The binder covered a patch of strands and loops on a peptidyl-prolyl cis-trans isomerase from Fibrobacter, where aromatic and aliphatic side chains lay among exposed backbone groups and several charged residues. The binder was a 73-residue minibinder. All structures here were models, and every effect on binding came from a computed assessment of the interface, with nothing measured.

Target sequence: MNFSRLSCAVLPLCSVLVACGGAQKPAVEPAPAADTTAVAVPAKPDLDNPTNRYSYALGMDLGKAIANVNVPLNLDVLMGAIQDQVDSARPVLMTDTVAESALQDLLLQMQKQKEADEKVAAQKALEEQTKFFAENAKDTTVKVTPKGVQYKVLKEGTGIVPKQGDRVQVHYIGSLLNGTEFDNSVKRGEPLEFPVNAVIEGWQDLLQVMKEGMKVKAWIPSALAYGEAGVPPMIPANAMLVFEVELLKVYAEVPAIDSTAIAPAASVAPAAEQTGAAPAATETVPAKAEAKPATKK

Starting binder: MKIKVELLRGKEGKGYFLIIYDGDESFVVPISKKSKNDEPIKVKEIDLEVDSYSEAVDKALEIIEELIKKLEE

Co-folded model of the target and the binder:
Amino acid sequence: MNFSRLSCAVLPLCSVLVACGGAQKPAVEPAPAADTTAVAVPAKPDLDNPTNRYSYALGMDLGKAIANVNVPLNLDVLMGAIQDQVDSARPVLMTDTVAESALQDLLLQMQKQKEADEKVAAQKALEEQTKFFAENAKDTTVKVTPKGVQYKVLKEGTGIVPKQGDRVQVHYIGSLLNGTEFDNSVKRGEPLEFPVNAVIEGWQDLLQVMKEGMKVKAWIPSALAYGEAGVPPMIPANAMLVFEVELLKVYAEVPAIDSTAIAPAASVAPAAEQTGAAPAATETVPAKAEAKPATKK
Amino acid sequence: MKIKVELLRGKEGKGYFLIIYDGDESFVVPISKKSKNDEPIKVKEIDLEVDSYSEAVDKALEIIEELIKKLEE
Repeated sequence: MNFSRLSCAVLPLCSVLVACGGAQKPAVEPAPAADTTAVAVPAKPDLDNPTNRYSYALGMDLGKAIANVNVPLNLDVLMGAIQDQVDSARPVLMTDTVAESALQDLLLQMQKQKEADEKVAAQKALEEQTKFFAENAKDTTVKVTPKGVQYKVLKEGTGIVPKQGDRVQVHYIGSLLNGTEFDNSVKRGEPLEFPVNAVIEGWQDLLQVMKEGMKVKAWIPSALAYGEAGVPPMIPANAMLVFEVELLKVYAEVPAIDSTAIAPAASVAPAAEQTGAAPAATETVPAKAEAKPATKK
Repeated sequence: MKIKVELLRGKEGKGYFLIIYDGDESFVVPISKKSKNDEPIKVKEIDLEVDSYSEAVDKALEIIEELIKKLEE
């Protein structure tokens, strides 16, 4: 018997629920027969019977798939249709064409329910996020970046602070507020290198307040991360993110040194400016060569 | 190593997002690159042979930049 074509959204393994029809108990009339039924009528199927055992196992597989439909179903009607399909003496109440159309309607309803549930979850996530940031700001060890990333220093750094044009090397662990991890560079066994300007806005803001060698715990608002879109299925809509970030290395961009020889930062009188080329604008670039090693590589 | 990179586009056209697949594991890397025009771009999956995850990110960023340039023409 071929059930694999029965459903687009429902299990193809509806091979048979015959077991419940096969075991005929001698009908002993309980009321007049007194103690009923000299033949015990089982309250539950006898699963030592091989037919009952694998029939029940198939029913479990089907039931798991039905549970995922997440739209109200009439199980009595569903079971009746299975019986109608497997028993050639029973009329089938629906043509294949009508059944296909009804299953397409079911898929549409499942999608509508999914979208409704996602909308409710997205609004709830935004409300929980607002509450979290308000409470977290009460911790005096929590600092705030200019755009609103909250962070706590776990390890101080001593190096340079990256600029927008720089590359960085980091170790990080990213999770949802509930603790579900979506990335962990330490577990992957290698740090990640990337341009500062290529990361989510919250990371751009965070990295530019960190010194090389610094490690922080950071809480990033969804607006500075993935927003209403999220990153399905791992990051829901309006999810705030929790990171531990260790800034291992800053690859500062070195300015080109060419025909515009930069006078050393000599901002003083002629005796101190033996070159005679110091810009009056003061240290504009004094320095050589003060080369802005903080620039990105 | 052989990895797969999935480029994801946020709802309402807000930039690109990156998932790395390595065997049975997947990671949402904190990469996001916005387009000035913010128009929808189809999701793309790319098979890469790279020496590191950092190389994979760099190659994905190049592809994202090309896609953004086409969108802004």

At the start, the binder's third strand and the following loop, positions 27 to 32, ran across this patch, making backbone-to-backbone hydrogen bonds with target F182, I200 and A198. Its second strand lay against target V231, and its helix, from position 53 to 61, met target residues including R167, E190 and L192.

The first variant changed F to M at position 17, F to N at position 27 and V to E at position 28, and predicted binding was greatly reduced. No reliable bound arrangement emerged. Binder F17 had rested on target Y226 and V231, F27 on D183 and R188, and V28 among F182, Y226, V231, M234 and I235. Burying a carboxylate in that nonpolar cluster would be costly, though losing two aromatic rings may also have mattered.

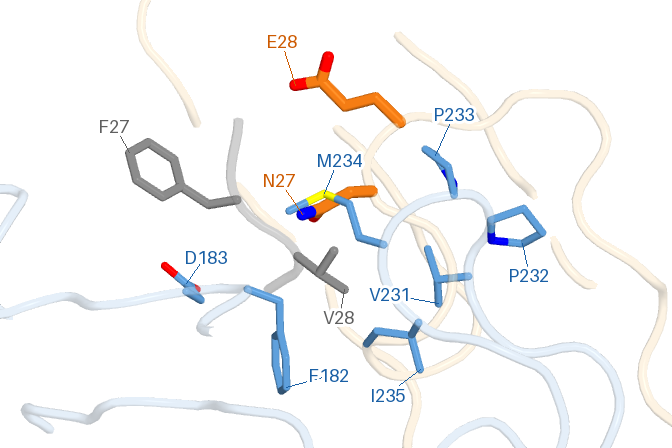
V28E and F27N laid onto the earlier pose near target F182, D183, V231 and M234, with old side chains gray, new ones orange and target residues blue. Only one of the repeated predictions is pictured each time, with dashes for its possible hydrogen bonds; some don't hold up in repeat predictions, and the text doesn't count them.

V to A at position 28, together with Y to L at position 53, scored below the starting design. The binder shifted, and A28 kept only target M234, losing its other packing partners and the backbone hydrogen bond to F182. At the start of the helix, L53 preserved the tyrosine's contacts with target R188 and E190. Alanine was probably too small for the cluster, although it was not tested alone.

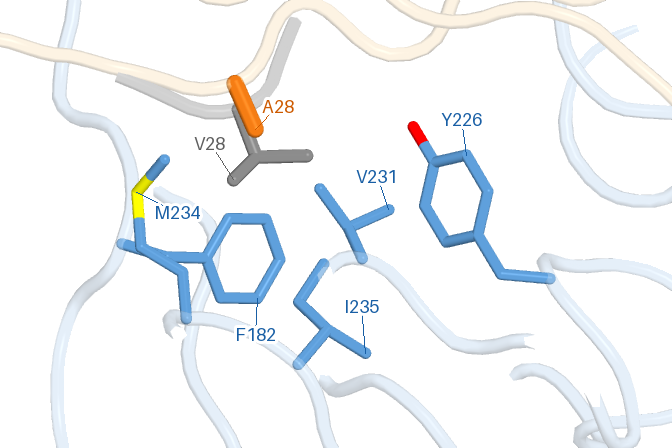
V28A with target F182, Y226, V231, M234 and I235.

Next came G to E at position 10, K to E at position 33 and Y to V at position 53, a combination that fell far behind in the prediction. The binder could not be placed with confidence. Its G10 and K33 had only grazed target A229 and N197, whereas Y53 had packed on R188 and E190. A short valine might have covered those long side chains poorly, and the added negative charge might have been unwelcome near the target's glutamates.

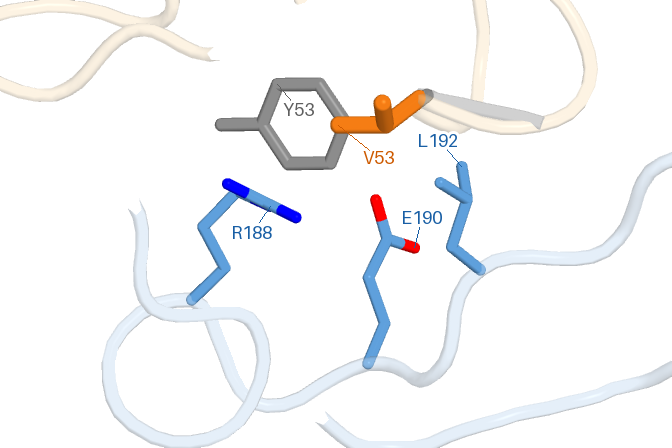
Y53V with target R188, E190 and L192.

G to R at position 10, F to D at position 27 and Y to D at position 53 brought a large predicted loss. The modelled placement was again uncertain. Both aromatic rings that had leaned on target R188 were gone, and although aspartate can pair with arginine, each new carboxylate would also have faced an acidic target residue, D183 or E190. The arginine's share was unknown.

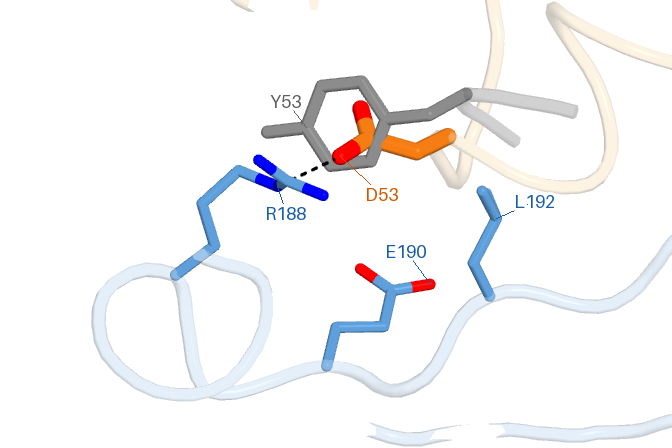
Y53D with target R188, E190 and L192.

With F to Y at position 17 and P to E at position 40, predicted binding was improved. Y17, in the second strand, packed on target Y226 and V231 just as phenylalanine had, while loop position 40 made no lasting target contact before or after. Tyrosine kept the ring and added a hydroxyl, but the contacts did not explain the gain. Both mutations were carried forward in the best design so far.

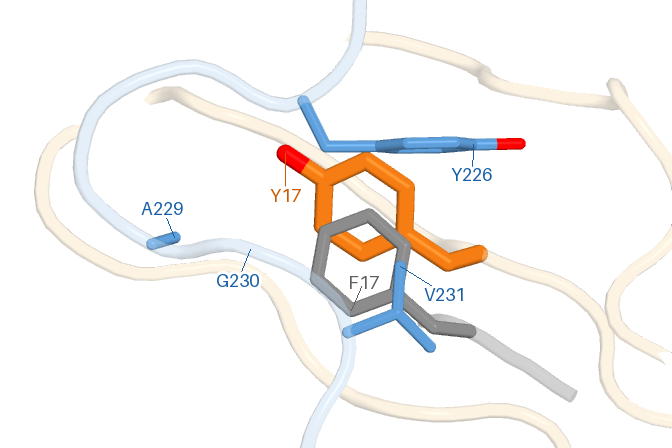
F17Y with target Y226, A229, G230 and V231.

Changing F to R at position 27, P to A at position 30 and K to Y at position 33 was predicted to weaken binding severely. No dependable model of the complex resulted. Binder P30 had packed on target Y172 and W203 while its backbone bonded to I200. Proline stacks well on aromatic rings and stiffens a loop, advantages that alanine would have given up. Arginine at position 27 could also have repelled target R188, and the effect of replacing the peripheral K33 could not be separated.

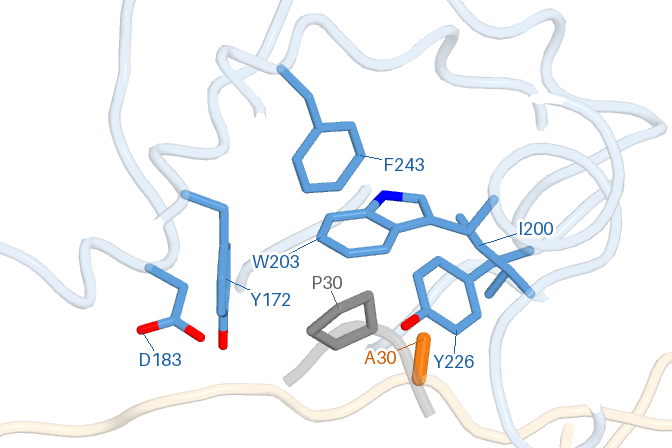
P30A laid onto the earlier pose, with target Y172, I200 and W203 among the residues drawn.

V to L at position 28 and L to N at position 61 came out behind the best design so far in the prediction. L28 retained all of valine's partners and the backbone bond to target F182. On the helix, however, L61 had packed on target P195 and A198, which N61 hardly reached. That lost nonpolar contact was the more visible explanation, though leucine may also have suited the strand less well than valine.

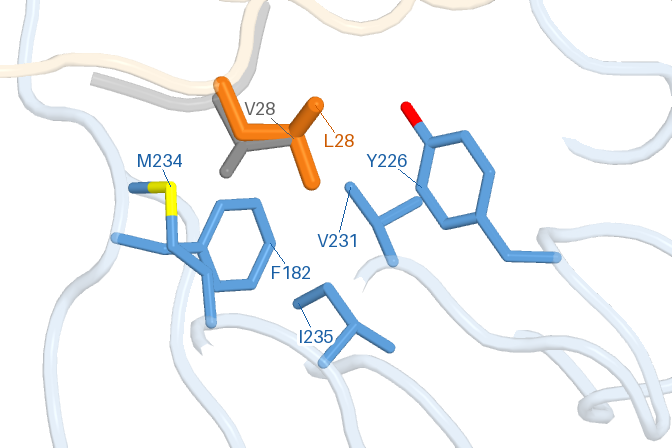
V28L with target F182, Y226, V231, M234 and I235.

The pair G to Y at position 15 and S to A at position 32 scored above the best design so far. Position 15, in the second strand, had no consistent target contact in either form. A32 kept serine's backbone bond to target A198 and its packing on I200. A methyl group plausibly suited that isoleucine better than a hydroxyl did, but neither mutation could be credited separately. Both were retained.

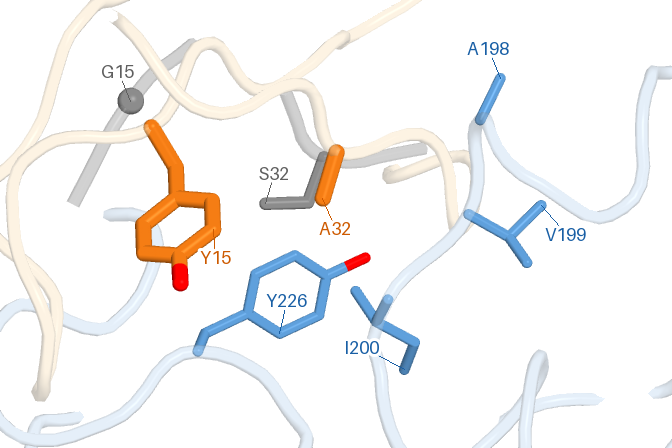
S32A and G15Y with target A198, V199, I200 and Y226.

Three mutations followed, G to N at position 10, K to V at position 44 and I to A at position 46, for a predicted gain. N10, in the first strand, packed on target G227, where glycine had made no stable contact. Binder K11 also came to rest on target E228, while binder I31 lost target F194. Positions 44 and 46, in the fourth strand, stayed out of the interface. Closer contact with this target loop may have helped, though effects through the binder's fold remained possible. All three joined the best design so far.

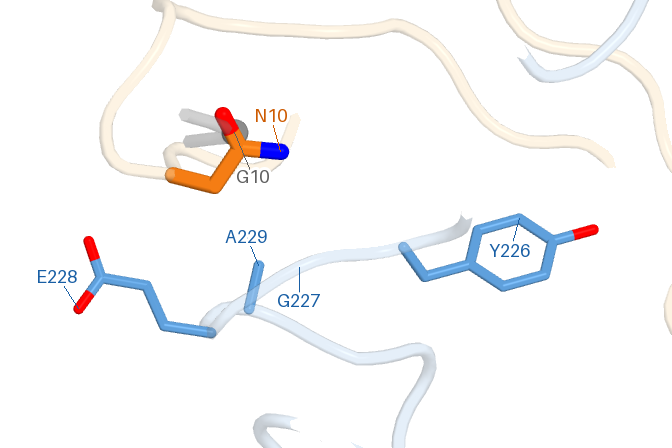
G10N with target Y226, G227, E228 and A229.

S to M at position 35 and V to I at position 43 reduced predicted binding. Neither the loop position nor the fourth-strand position touched the target consistently, before or after, so the contacts offered no explanation.

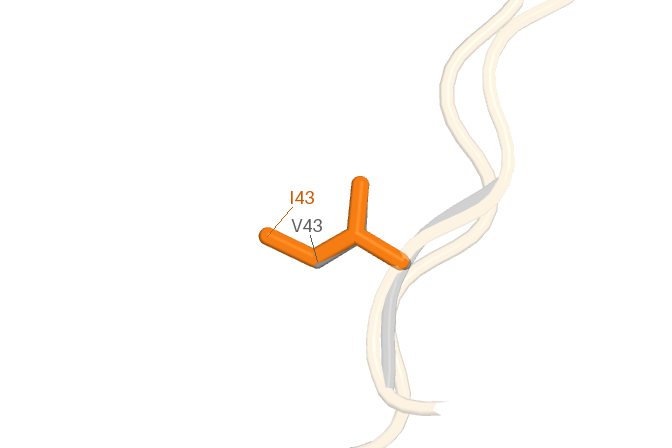
V43I with the old binder laid onto the new pose and no target residue near enough to draw.

After G to N at position 13 and I to D at position 41, predicted binding was essentially unchanged. N13 only brushed target Y226 and A229, and D41 stayed out of contact. Binder N10 gained target A229 and I31 exchanged A198 for F194, but K11 lost target E228, which now lay near the like charge of binder E12. These shifts may have cancelled, and the mutations were not kept.

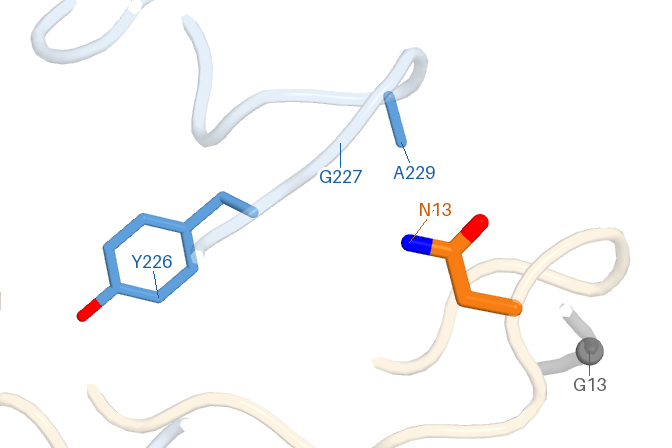
G13N with target Y226, G227 and A229.

A variant with V to T at position 28, P to G at position 30 and S to E at position 54 scored far below the best design so far. Its position on the target was left unresolved. Threonine would have brought a hydroxyl into the nonpolar cluster, and glycine removed the ring that had met target Y172 and W203. Binder S54 had bonded to the backbone of target E193, whose side chain could have repelled a glutamate. Any of these might have contributed.

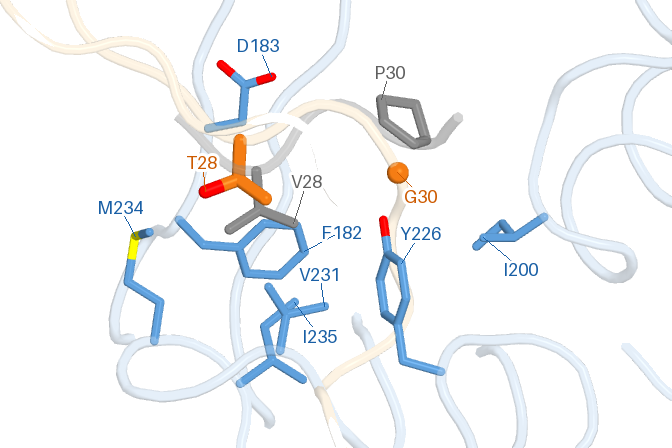
V28T and P30G laid onto the earlier pose near target F182, I200, Y226 and V231.

S to A at position 26, I to D at position 41 and K to M at position 42 came out about level in the prediction. In the third strand, A26 packed on target M234, where serine had only skimmed M234 and F182. The two loop positions remained outside the interface. The added nonpolar contact brought no evident net benefit, and the variant was set aside.

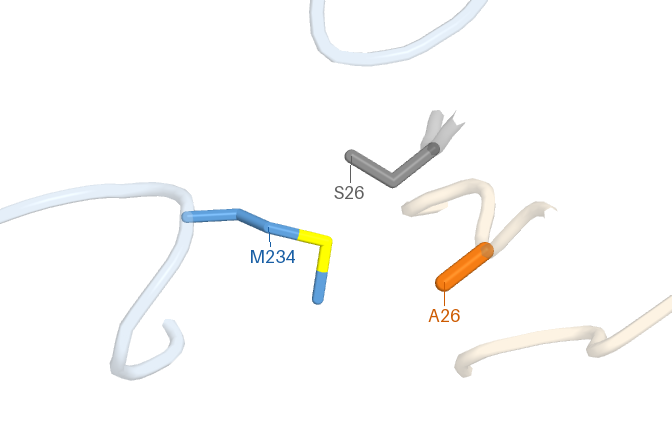
S26A with target M234.

S to Y at position 54 and V to N at position 57 were predicted to weaken binding greatly. Y54 hydrogen-bonded to target E190 and E193, and N57 took over serine's bond to the E193 backbone. However, valine's packing on target L192 disappeared, as did that of binder L61 on A198 and K11 on E228. Binder V29 and N10 gained target F194 and A229, while E12 approached the like-charged E228. The new polar bonds apparently failed to compensate for disturbed packing along the helix.

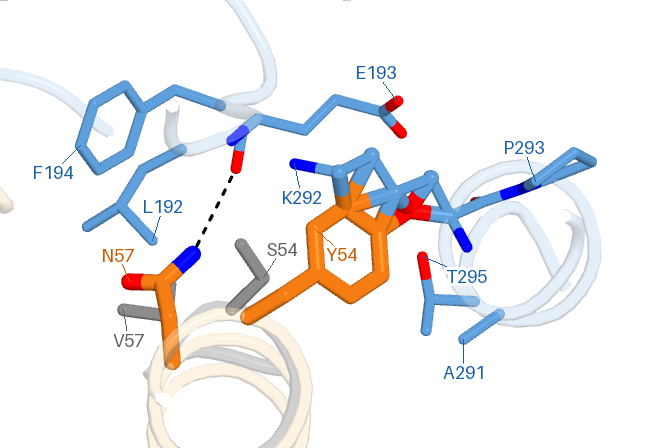
S54Y and V57N with the old binder laid onto the new pose, near target L192, E193 and F194.

The best design overall combined the mutations retained at positions 10, 15, 17, 32, 40, 44 and 46. It scored far above the starting design, with a confidently modelled interface.

Final binder: MKIKVELLRNKEGKYYYLIIYDGDESFVVPIAKKSKNDEEIKVVEADLEVDSYSEAVDKALEIIEELIKKLEE

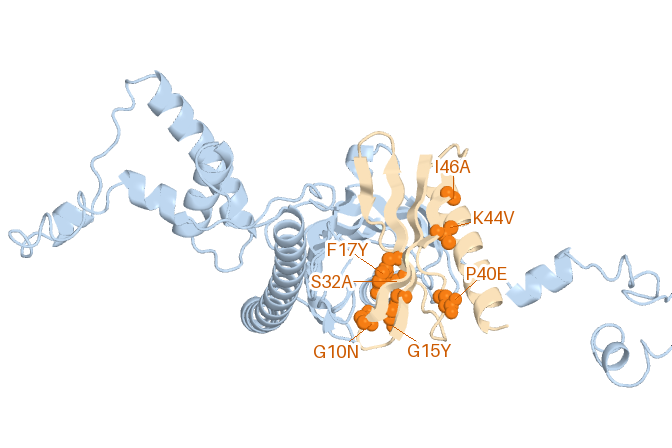
The final complex, with the target pale blue, the binder pale orange and side chains that differ from the start as orange spheres.

The predictions favored a binder that kept its backbone bonds to target F182, I200 and A198, supported by nonpolar packing. That meant valine at binder position 28 for the cluster around target V231, proline at 30 for Y172 and W203, and a small residue at 32 beside I200. They also favored aromatic rings at binder positions 17, 27 and 53, and asparagine at 10 beside target G227. On the helix, the preferred design had a small serine at 54, aliphatic side chains at 57 and 61 against target L192 and P195, and a salt bridge from D58 to target R167. Since mutations always came in groups, these individual preferences remained inferences. The changes to avoid, by these predictions, were shrinking the central side chains, putting charged or polar groups in place of nonpolar contacts, and trading helix packing for extra hydrogen bonds.